# Changing a Minibinder Against a Proline Dehydrogenase Domain

The target, an archaeal proline dehydrogenase domain-containing protein: MDFNDIVEHIFASRWISGTTMEDAIKSSTHFNSLGIRTIINYLGEDITKQEMVDSTVDTYIRLMRYIKNYNINADISVKPTQLGLSMSEQEAMGNYSKLVKNARLSSVFVWLDMEGEPVVDSTIKMYLSEVQQGGVGICLQAYLKRTESDLQRISKSGGIIRLVKGAYSSSKSKSFTTWGEVTRNYAKLMQMAYEQCTEFTIATHDTEMIKRSIELNKKYKRKVTYAMLKGIRNRLAVQLAKDNKMSIYVPFGEQWISYSYRRLKEAGHLKLLLKSLFEKQGV

The starting binder, a 66-residue minibinder: SKKKRELKKLLKKARKVEKKGDLSGQSEMMEYVVQMNAVIDSPNTTPDDIDIILEAEAFIGSVVPW

The two are predicted to dock like this:
Amino acid sequence: MDFNDIVEHIFASRWISGTTMEDAIKSSTHFNSLGIRTIINYLGEDITKQEMVDSTVDTYIRLMRYIKNYNINADISVKPTQLGLSMSEQEAMGNYSKLVKNARLSSVFVWLDMEGEPVVDSTIKMYLSEVQQGGVGICLQAYLKRTESDLQRISKSGGIIRLVKGAYSSSKSKSFTTWGEVTRNYAKLMQMAYEQCTEFTIATHDTEMIKRSIELNKKYKRKVTYAMLKGIRNRLAVQLAKDNKMSIYVPFGEQWISYSYRRLKEAGHLKLLLKSLFEKQGV
Amino acid sequence: SKKKRELKKLLKKARKVEKKGDLSGQSEMMEYVVQMNAVIDSPNTTPDDIDIILEAEAFIGSVVPW
């Protein structure tokens, strides 16, 4: 199961972004009035067919036109599998190139999201194919043991990183397996970003990681943005935005809630909700 | 208050999952996060609720993937 599906489900409980592009733009205008940029992500239907990939690319191109025409302070963020990565690496690279070329024409920054471990190599390959021309960033995940090496590779390319804790999996050979381990590695990777990068995003709601990052930046004076999910600790985001660059991740899509609910149900997460209701009502 | 009692219950359950220290509990944890967020955002916050809300928000921040 993809942990990003669970995160997007949590996000869906905060209906402000809604299902349409216009809802995402309205949400972005609101956050912009608070001094906060947005990172807009489109979640369409599962990409198992070429026409869905083409529809996704078209949606992002139209989104970029809205961002430019309305002078919205927003980035976009795209998932490699939404560009067809699970079907064809070559097709995904072509779709990414098209998306990024259009984004550069619109002066819109493009994040490449990191998904599960099996697609990390291809995702980095996609990112590196565009990094020298600028305007692109890549998400890296602290829960994966490989990320230390990947961060060094990306930093040598002059890449722009968004650091998250990431999807939690049970693969002990490829990932850290406890909250403590992931947080400790996040702190380590954050230190490495300060040492090796000039611009990056600290994407976490973790108070201790944010506090540590602010303290580090007194010394390193890097171009740092903090980022959070819409609907989680947004009061803290508003407070941080007074003295720091802040972004809010804003998903939208007609199938976004149905998709996230289906993934949560398939993983058995709804059993806990039902159990909680049963405990409330007694035996 | 009702909000304070509910957040204390949820936080206790979530801390028990965290104490196992094993991400195999991440699905259960995320359901507690969803429930705590819903309670935090519900109407009728009183001054007595502020400390537990801040505690719950900090805990949520320590366990979510962002």

The site includes the target's helical Arg14, Trp179 and His269, loops around Lys165, His205 and Arg233, and a largely nonpolar patch formed by Val164, Ala203, Ala227, Met228, Leu229 and Tyr249. The binder presents its second and third helices and a short tail, whose Trp66 rests on that patch.

All structures and binding effects here are computed, not measured, and may be mistaken. Each trial changes the parent sequence, meaning the best binder so far.

## Trial 1

Problem: Is the effect of Asn37Asp/Ala58Phe on affinity positive, negative, or null?

Solution: Strongly negative, by prediction. In the parent, helical Asn37 grazes the target's Arg14, and Ala58 lies near its Thr207 and Arg233. The variant has no reliable placement. Aspartate might suit an arginine neighbour, while phenylalanine may be too bulky, but their effects cannot be separated.

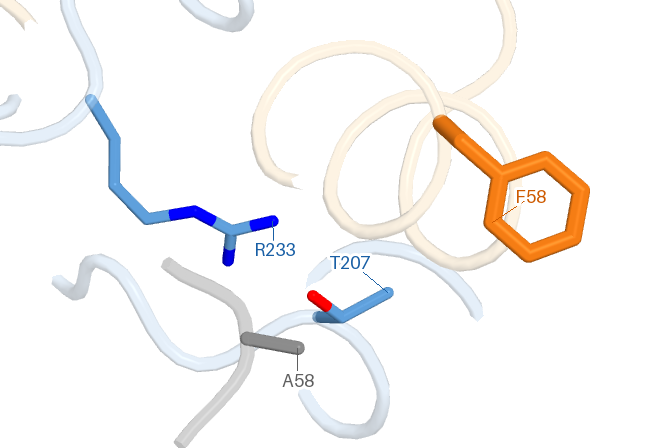
Ala58Phe near target Thr207 and Arg233, overlaid on the parent's pose, with the old side chain gray, the new orange and target residues blue. In every panel, a dashed line is a polar contact in that particular model; a bond that most other predictions lack is treated as absent in the text.

## Trial 2

Problem: Is the Leu23Val/Val63Leu variant a stronger binder than the parent sequence?

Solution: No, it is predicted to be far weaker. Leu23 in helix 2 and Val63 in helix 3 both nestle against the target's Trp179, and Leu23 also covers its Thr177 and Thr178. After the swap, no convincing complex forms. Both remain hydrophobic, so shape probably matters.

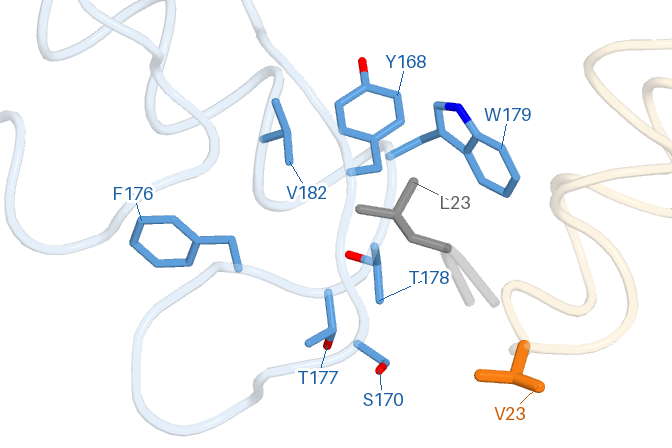
Leu23Val overlaid on the parent's pose, beside target Thr177, Thr178 and Trp179.

## Trial 3

Problem: Does Leu23Tyr/Tyr32Phe affect how the binder binds the target?

Solution: It seems to: predicted binding weakens greatly. The binder sits differently, and Tyr23 keeps none of leucine's contacts. Position 32, in the same helix, moves from the target's Leu272 to its Leu273 and Leu277. Again, position 23 may need leucine's shape.

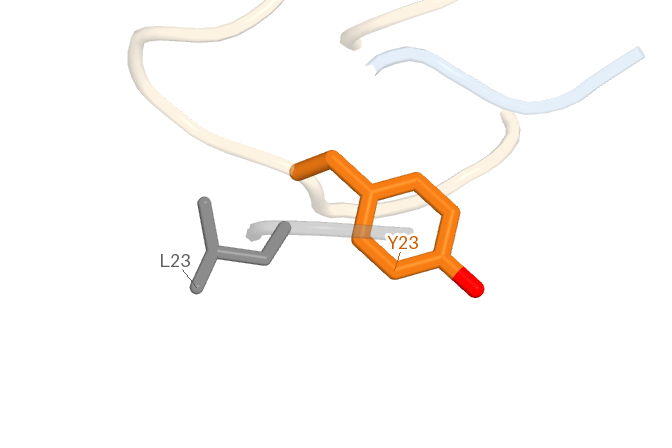
Leu23Tyr, with the old binder overlaid on the variant's pose and no target residue close enough to draw.

## Trial 4

Problem: Would you expect Lys13Ala/Glu18Asp/Glu31Tyr to loosen this binder's hold on the target?

Solution: Yes, the modelled hold loosens. In helix 1, position 13 stays off the target and position 18 still just brushes its Trp179. In helix 2, Tyr31 gives up glutamate's contact with target His269 and hydrogen bond to the Leu270 backbone, leaning on Leu272 instead. Binder Ile60 gains packing, but Ser62 loses its backbone bond to target Lys165. The lost bonds may outweigh the gain.

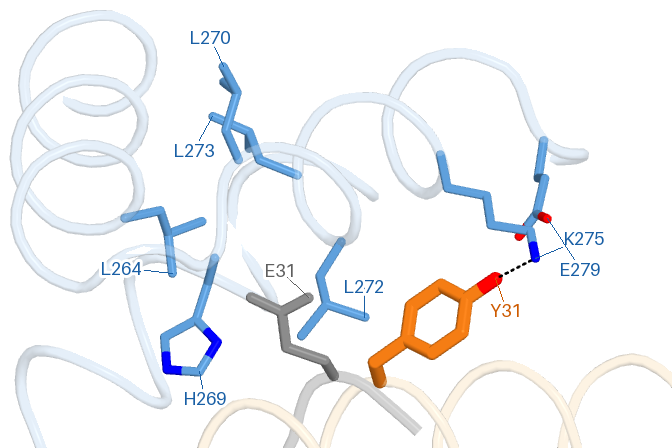
Glu31Tyr among target His269, Leu270 and Leu272.

## Trial 5

Problem: Is binding gained or reduced with Glu6Asp/Val17Ile/Glu28Ser?

Solution: Sharply reduced, in the prediction. Positions 6 and 28 have no lasting target contact before or after, and position 17 loses only a faint touch on the target's Trp179. Yet the binder docks differently, which these contacts do not explain.

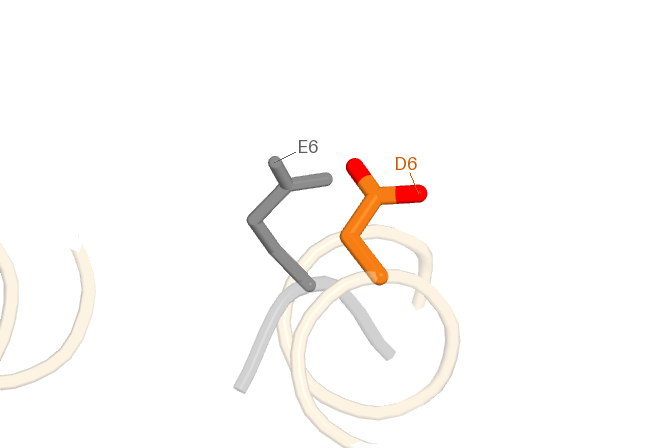
Glu6Asp, with the old binder overlaid on the variant's pose and no target residue within drawing range.

## Trial 6

Problem: Is the effect of Gly21Ser/Ser62Ala/Pro65Gly on affinity positive, negative, or null?

Solution: The computed effect is strongly negative. In the parent, Gly21 sits in a loop near target Trp179, Ser62 bonds through its backbone to target Lys165, and Pro65 pairs with the backbone of target Lys165 and Gly166. The variant finds no dependable position. A stiffer loop or floppier tail could be responsible.

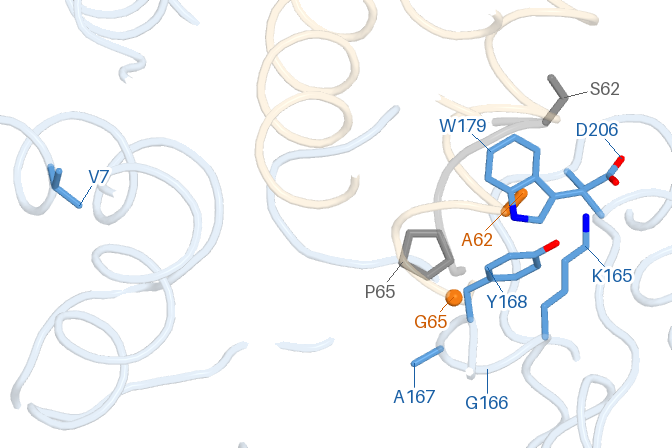
Pro65Gly and Ser62Ala near target Lys165, Gly166 and Trp179.

## Trial 7

Problem: Is the Glu28Asp/Pro65Asp variant a stronger binder than the parent sequence?

Solution: No, it is predicted to be weaker. Asp28 only skims the target's His269. Asp65 replaces proline's backbone pairing with a salt bridge to target Lys165 and hydrogen bonds to Thr204 and His205. However, the binder shifts, and its Leu23 leaves target Thr177 and Thr178. Attractive local chemistry apparently comes at a cost elsewhere.

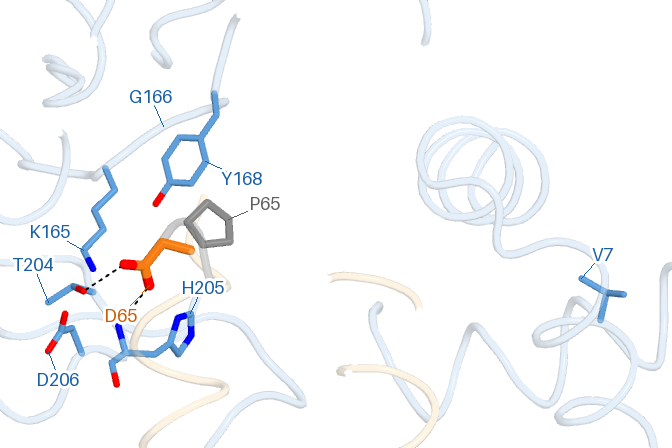
Pro65Asp beside target Lys165, Thr204 and His205.

## Trial 8

Problem: Does Glu6Asp/Leu23Ala/Gly61Ser affect how the binder binds the target?

Solution: It seems to: modelled binding weakens severely, and no placement is trustworthy. Glu6 has no steady contact to lose, but alanine removes most of the side chain that covers target residues 177 to 179. Serine adds bulk where Gly61, in helix 3, bonds backbone to backbone with target Asp206. Either could be costly.

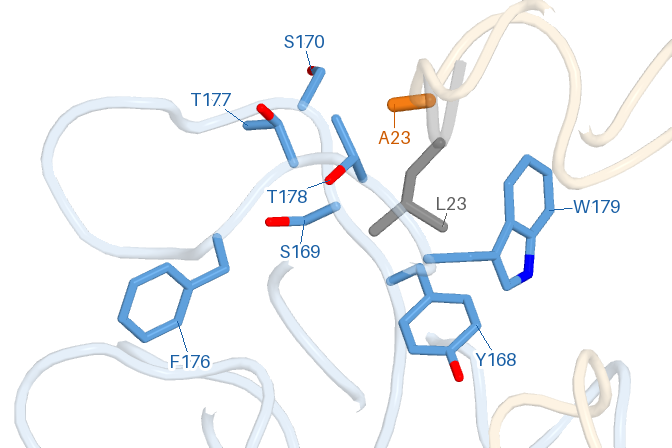
Leu23Ala overlaid on the parent's pose, near target Thr177, Thr178 and Trp179.

## Trial 9

Problem: Would you expect Asn37His/Ser62Lys to loosen this binder's hold on the target?

Solution: No, it is predicted to tighten it. Where asparagine hardly reaches the target, His37 hydrogen-bonds to its Arg14 and packs against Arg14 and Trp15, as a polar aromatic ring can. Lys62 keeps the backbone bond to target Lys165. The binder shifts: Val64 meets target Ile232, while Pro65 and Trp66 lose some backbone bonds. Histidine is the likelier contributor, though it is not tested alone. Both changes enter the parent sequence.

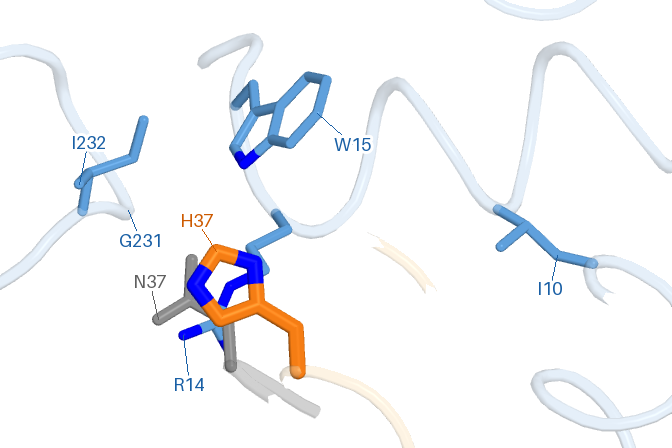
Asn37His beside target Arg14 and Trp15.

## Trial 10

Problem: Is binding gained or reduced with Ser27Pro/Glu31Leu?

Solution: Neither; predicted binding is about the same. In the current parent, Glu31 touches target Ala267 and hydrogen-bonds to His269. Leu31 turns instead to the target's Leu272 and Leu273, natural hydrophobic partners. Pro27 rests on target His269, where serine merely brushed Ala267, and binder Gln26 gains a bond to target Trp179. Gains and losses seem to cancel, and the parent stays.

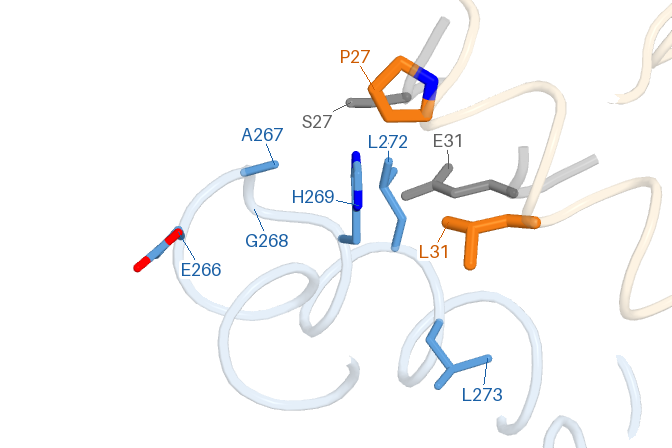
Glu31Leu and Ser27Pro near target His269, Leu272 and Leu273.

## Trial 11

Problem: Is the effect of Glu31Ala/Ile60Arg on affinity positive, negative, or null?

Solution: Strongly negative, as modelled. Ala31 still touches target His269 but cannot form glutamate's hydrogen bond. Arg60 in helix 3, like isoleucine, only grazes target Ile232, and finds no charged partner. The binder shifts, regaining tail hydrogen bonds but pulling its His37 off target Arg14, which may be the greater loss.

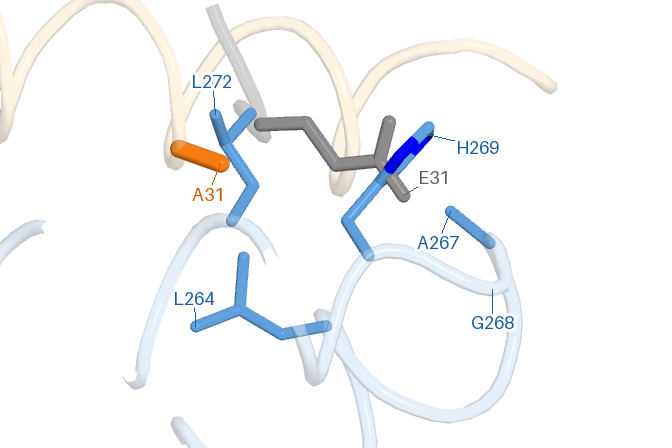
Glu31Ala near target Ala267 and His269.

## Trial 12

Problem: Is the Val17Ala/Gly21Tyr/Glu31Leu variant a stronger binder than the parent sequence?

Solution: No, it is computed to be much weaker. Val17 packs against target Trp179 in this parent, with Gly21 nearby. In the shifted variant, all three changed positions lose contact, and binder Val63 loses its backbone bond to Trp179. Since Leu31 is tolerated in trial 10, suspicion falls on the other two changes.

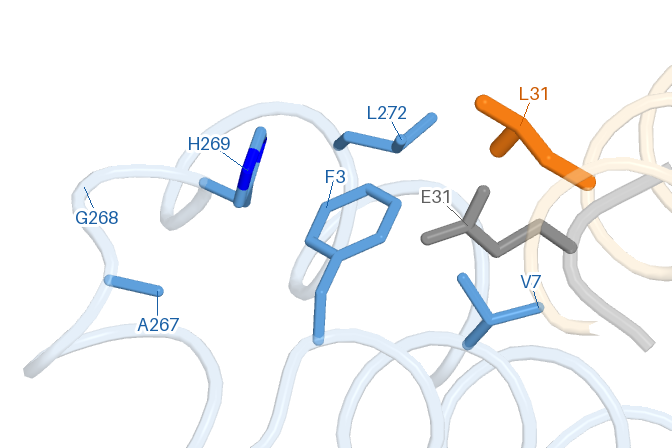
Glu31Leu with target Ala267, His269 and Leu272.

## Trial 13

Problem: Does Ser27Asp/Lys62Asn/Pro65Phe affect how the binder binds the target?

Solution: It seems to: predicted binding weakens markedly. Asp27 gains a salt bridge to target Arg263, and Phe65 packs on its Lys165, Trp179 and Val182. But position 62 loses its backbone bond to Lys165, and as the binder shifts, its Glu57 loses a bond to target Arg233 and its Val64 leaves Ile232. Replacing proline may again unsettle the wider fit.

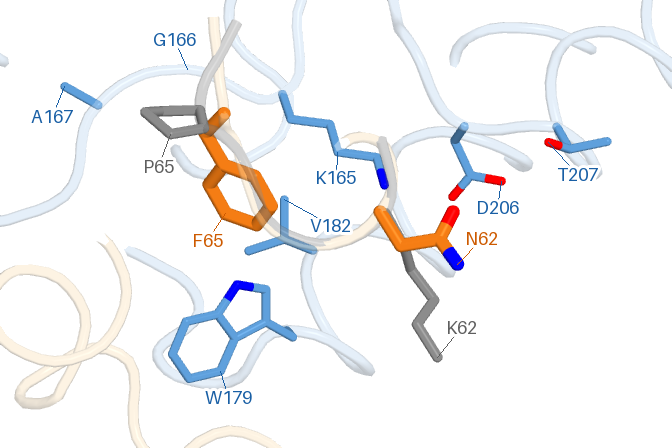
Pro65Phe and Lys62Asn among target Lys165, Trp179 and Val182.

## Trial 14

Problem: Would you expect Gly61Leu/Val63Arg/Pro65Gln to loosen this binder's hold on the target?

Solution: Yes, the predicted hold loosens drastically, leaving no credible arrangement. In the parent, Gly61 lies near target Asp206, Val63 packs against target Trp179, and Pro65 skirts target Gly166. Added bulk, a new charge and lost rigidity arrive together, and any could disturb this stretch.

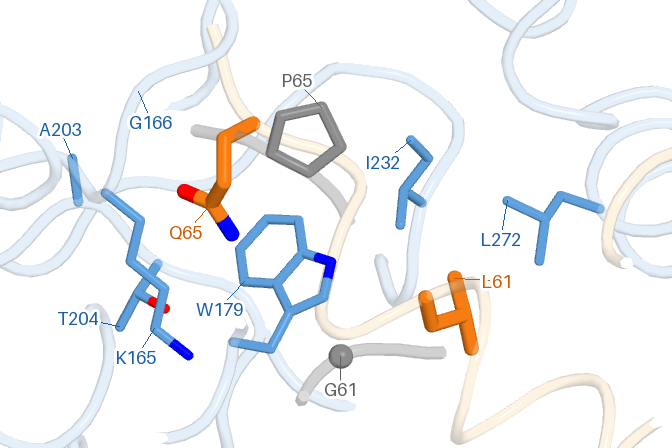
Pro65Gln and Gly61Leu with target Lys165, Gly166 and Trp179.

## Trial 15

Problem: Is binding gained or reduced with Ala38Ser/Gly61Lys?

Solution: Greatly reduced, by prediction. Ala38 in helix 2 only brushes target Ser276, while Gly61 lies near its His205, Asp206 and Arg233. Lysine might seem a partner for Asp206, but the variant cannot be placed with confidence. Serine, leucine and lysine at 61 all share this result, suggesting little room for a side chain.

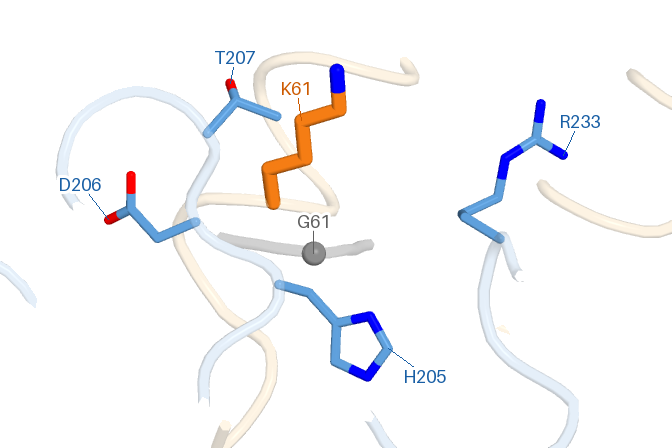
Gly61Lys near target His205, Asp206 and Arg233.

## Trial 16

Problem: Is the effect of Gln35Trp/Asp41Met/Ala58Asn on affinity positive, negative, or null?

Solution: Negative, as computed. Position 35 in helix 2, without a steady contact in the parent, now bonds to target His269 and packs on Leu272 and Leu273. Asn58 bonds to target Thr207 and Arg233. However, neutral Met41 forfeits aspartate's salt bridge to target Arg14, while binder His37 and Val64 lose packing. The weakened grip on Arg14 plausibly outweighs the additions.

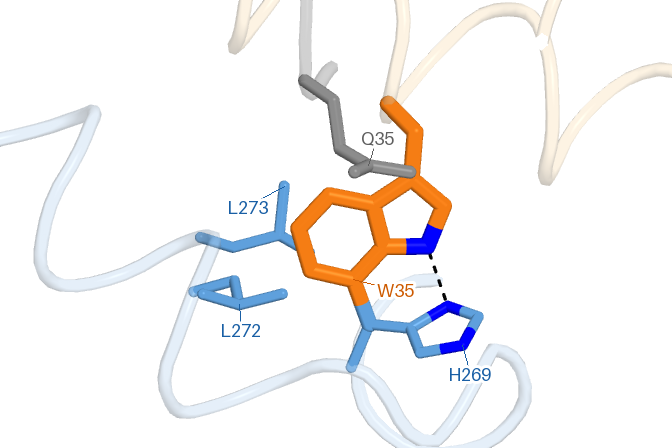
Gln35Trp against target His269, Leu272 and Leu273.

## Trial 17

Problem: Is the Gln26Met/Ser27Pro/Glu31Asp variant a stronger binder than the parent sequence?

Solution: Yes, it is predicted to be stronger. Met26 in helix 2 packs against target Trp179, which glutamine hardly touches, and binder Gly21 gains a backbone bond to that tryptophan. The shorter Asp31 keeps its hydrogen bond and packing with target His269, while Pro27 has no lasting contact. Methionine's nonpolar chain suits an aromatic ring, though no change is isolated. All three are kept.

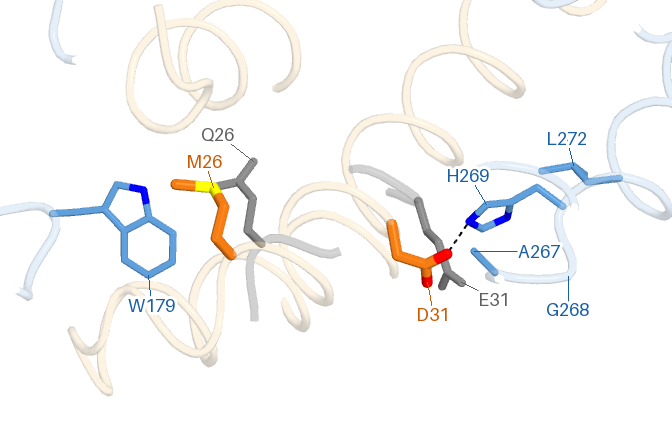
Glu31Asp and Gln26Met with target His269 and Trp179.

## What the target wants

The best design carries Gln26Met/Ser27Pro/Glu31Asp/Asn37His/Ser62Lys. It is predicted to bind far better than the start, with a confidently modelled interface.

Its sequence: SKKKRELKKLLKKARKVEKKGDLSGMPEMMDYVVQMHAVIDSPNTTPDDIDIILEAEAFIGKVVPW

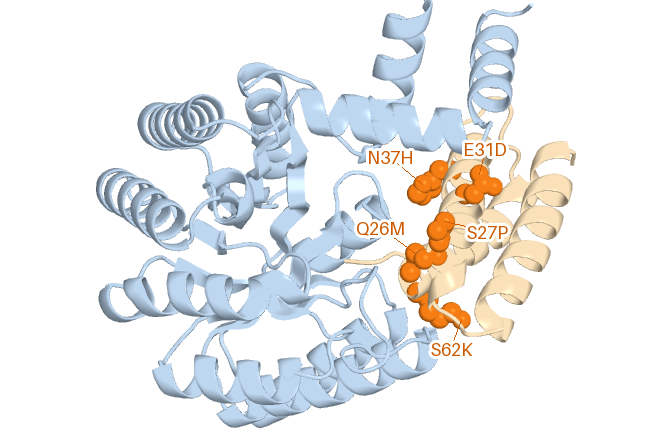
The final complex, with the target pale blue, the binder pale orange and side chains that differ from the start as orange spheres.

The predictions favor surrounding the target's Trp179 with nonpolar side chains, here the binder's Val17, Leu23, Met26, Met29 and Val63, with Gly21 supplying a backbone bond. At the target's Arg14 they favor a polar ring at binder position 37 and an acid at 41. A short acid at binder position 31 suits target His269, although leucine is tolerated alongside Pro27.

In the favored pose, binder Glu57 and Lys62 bond through their backbones to target Arg233 and Lys165. The nonpolar tail sets Val64 on target Ile232, Pro65 on Tyr168, and Trp66 on the patch around Val164 and Tyr249, though positions 64 and 66 are never varied.

The predictions discourage replacing the binder's Gly21, Leu23, Gly61, Val63 or Pro65, or enlarging Ala58, with the caution that each is changed only alongside other residues. They also discourage buying a new salt bridge or aromatic contact at the expense of existing contacts around the target's Trp179, Arg14 or Lys165.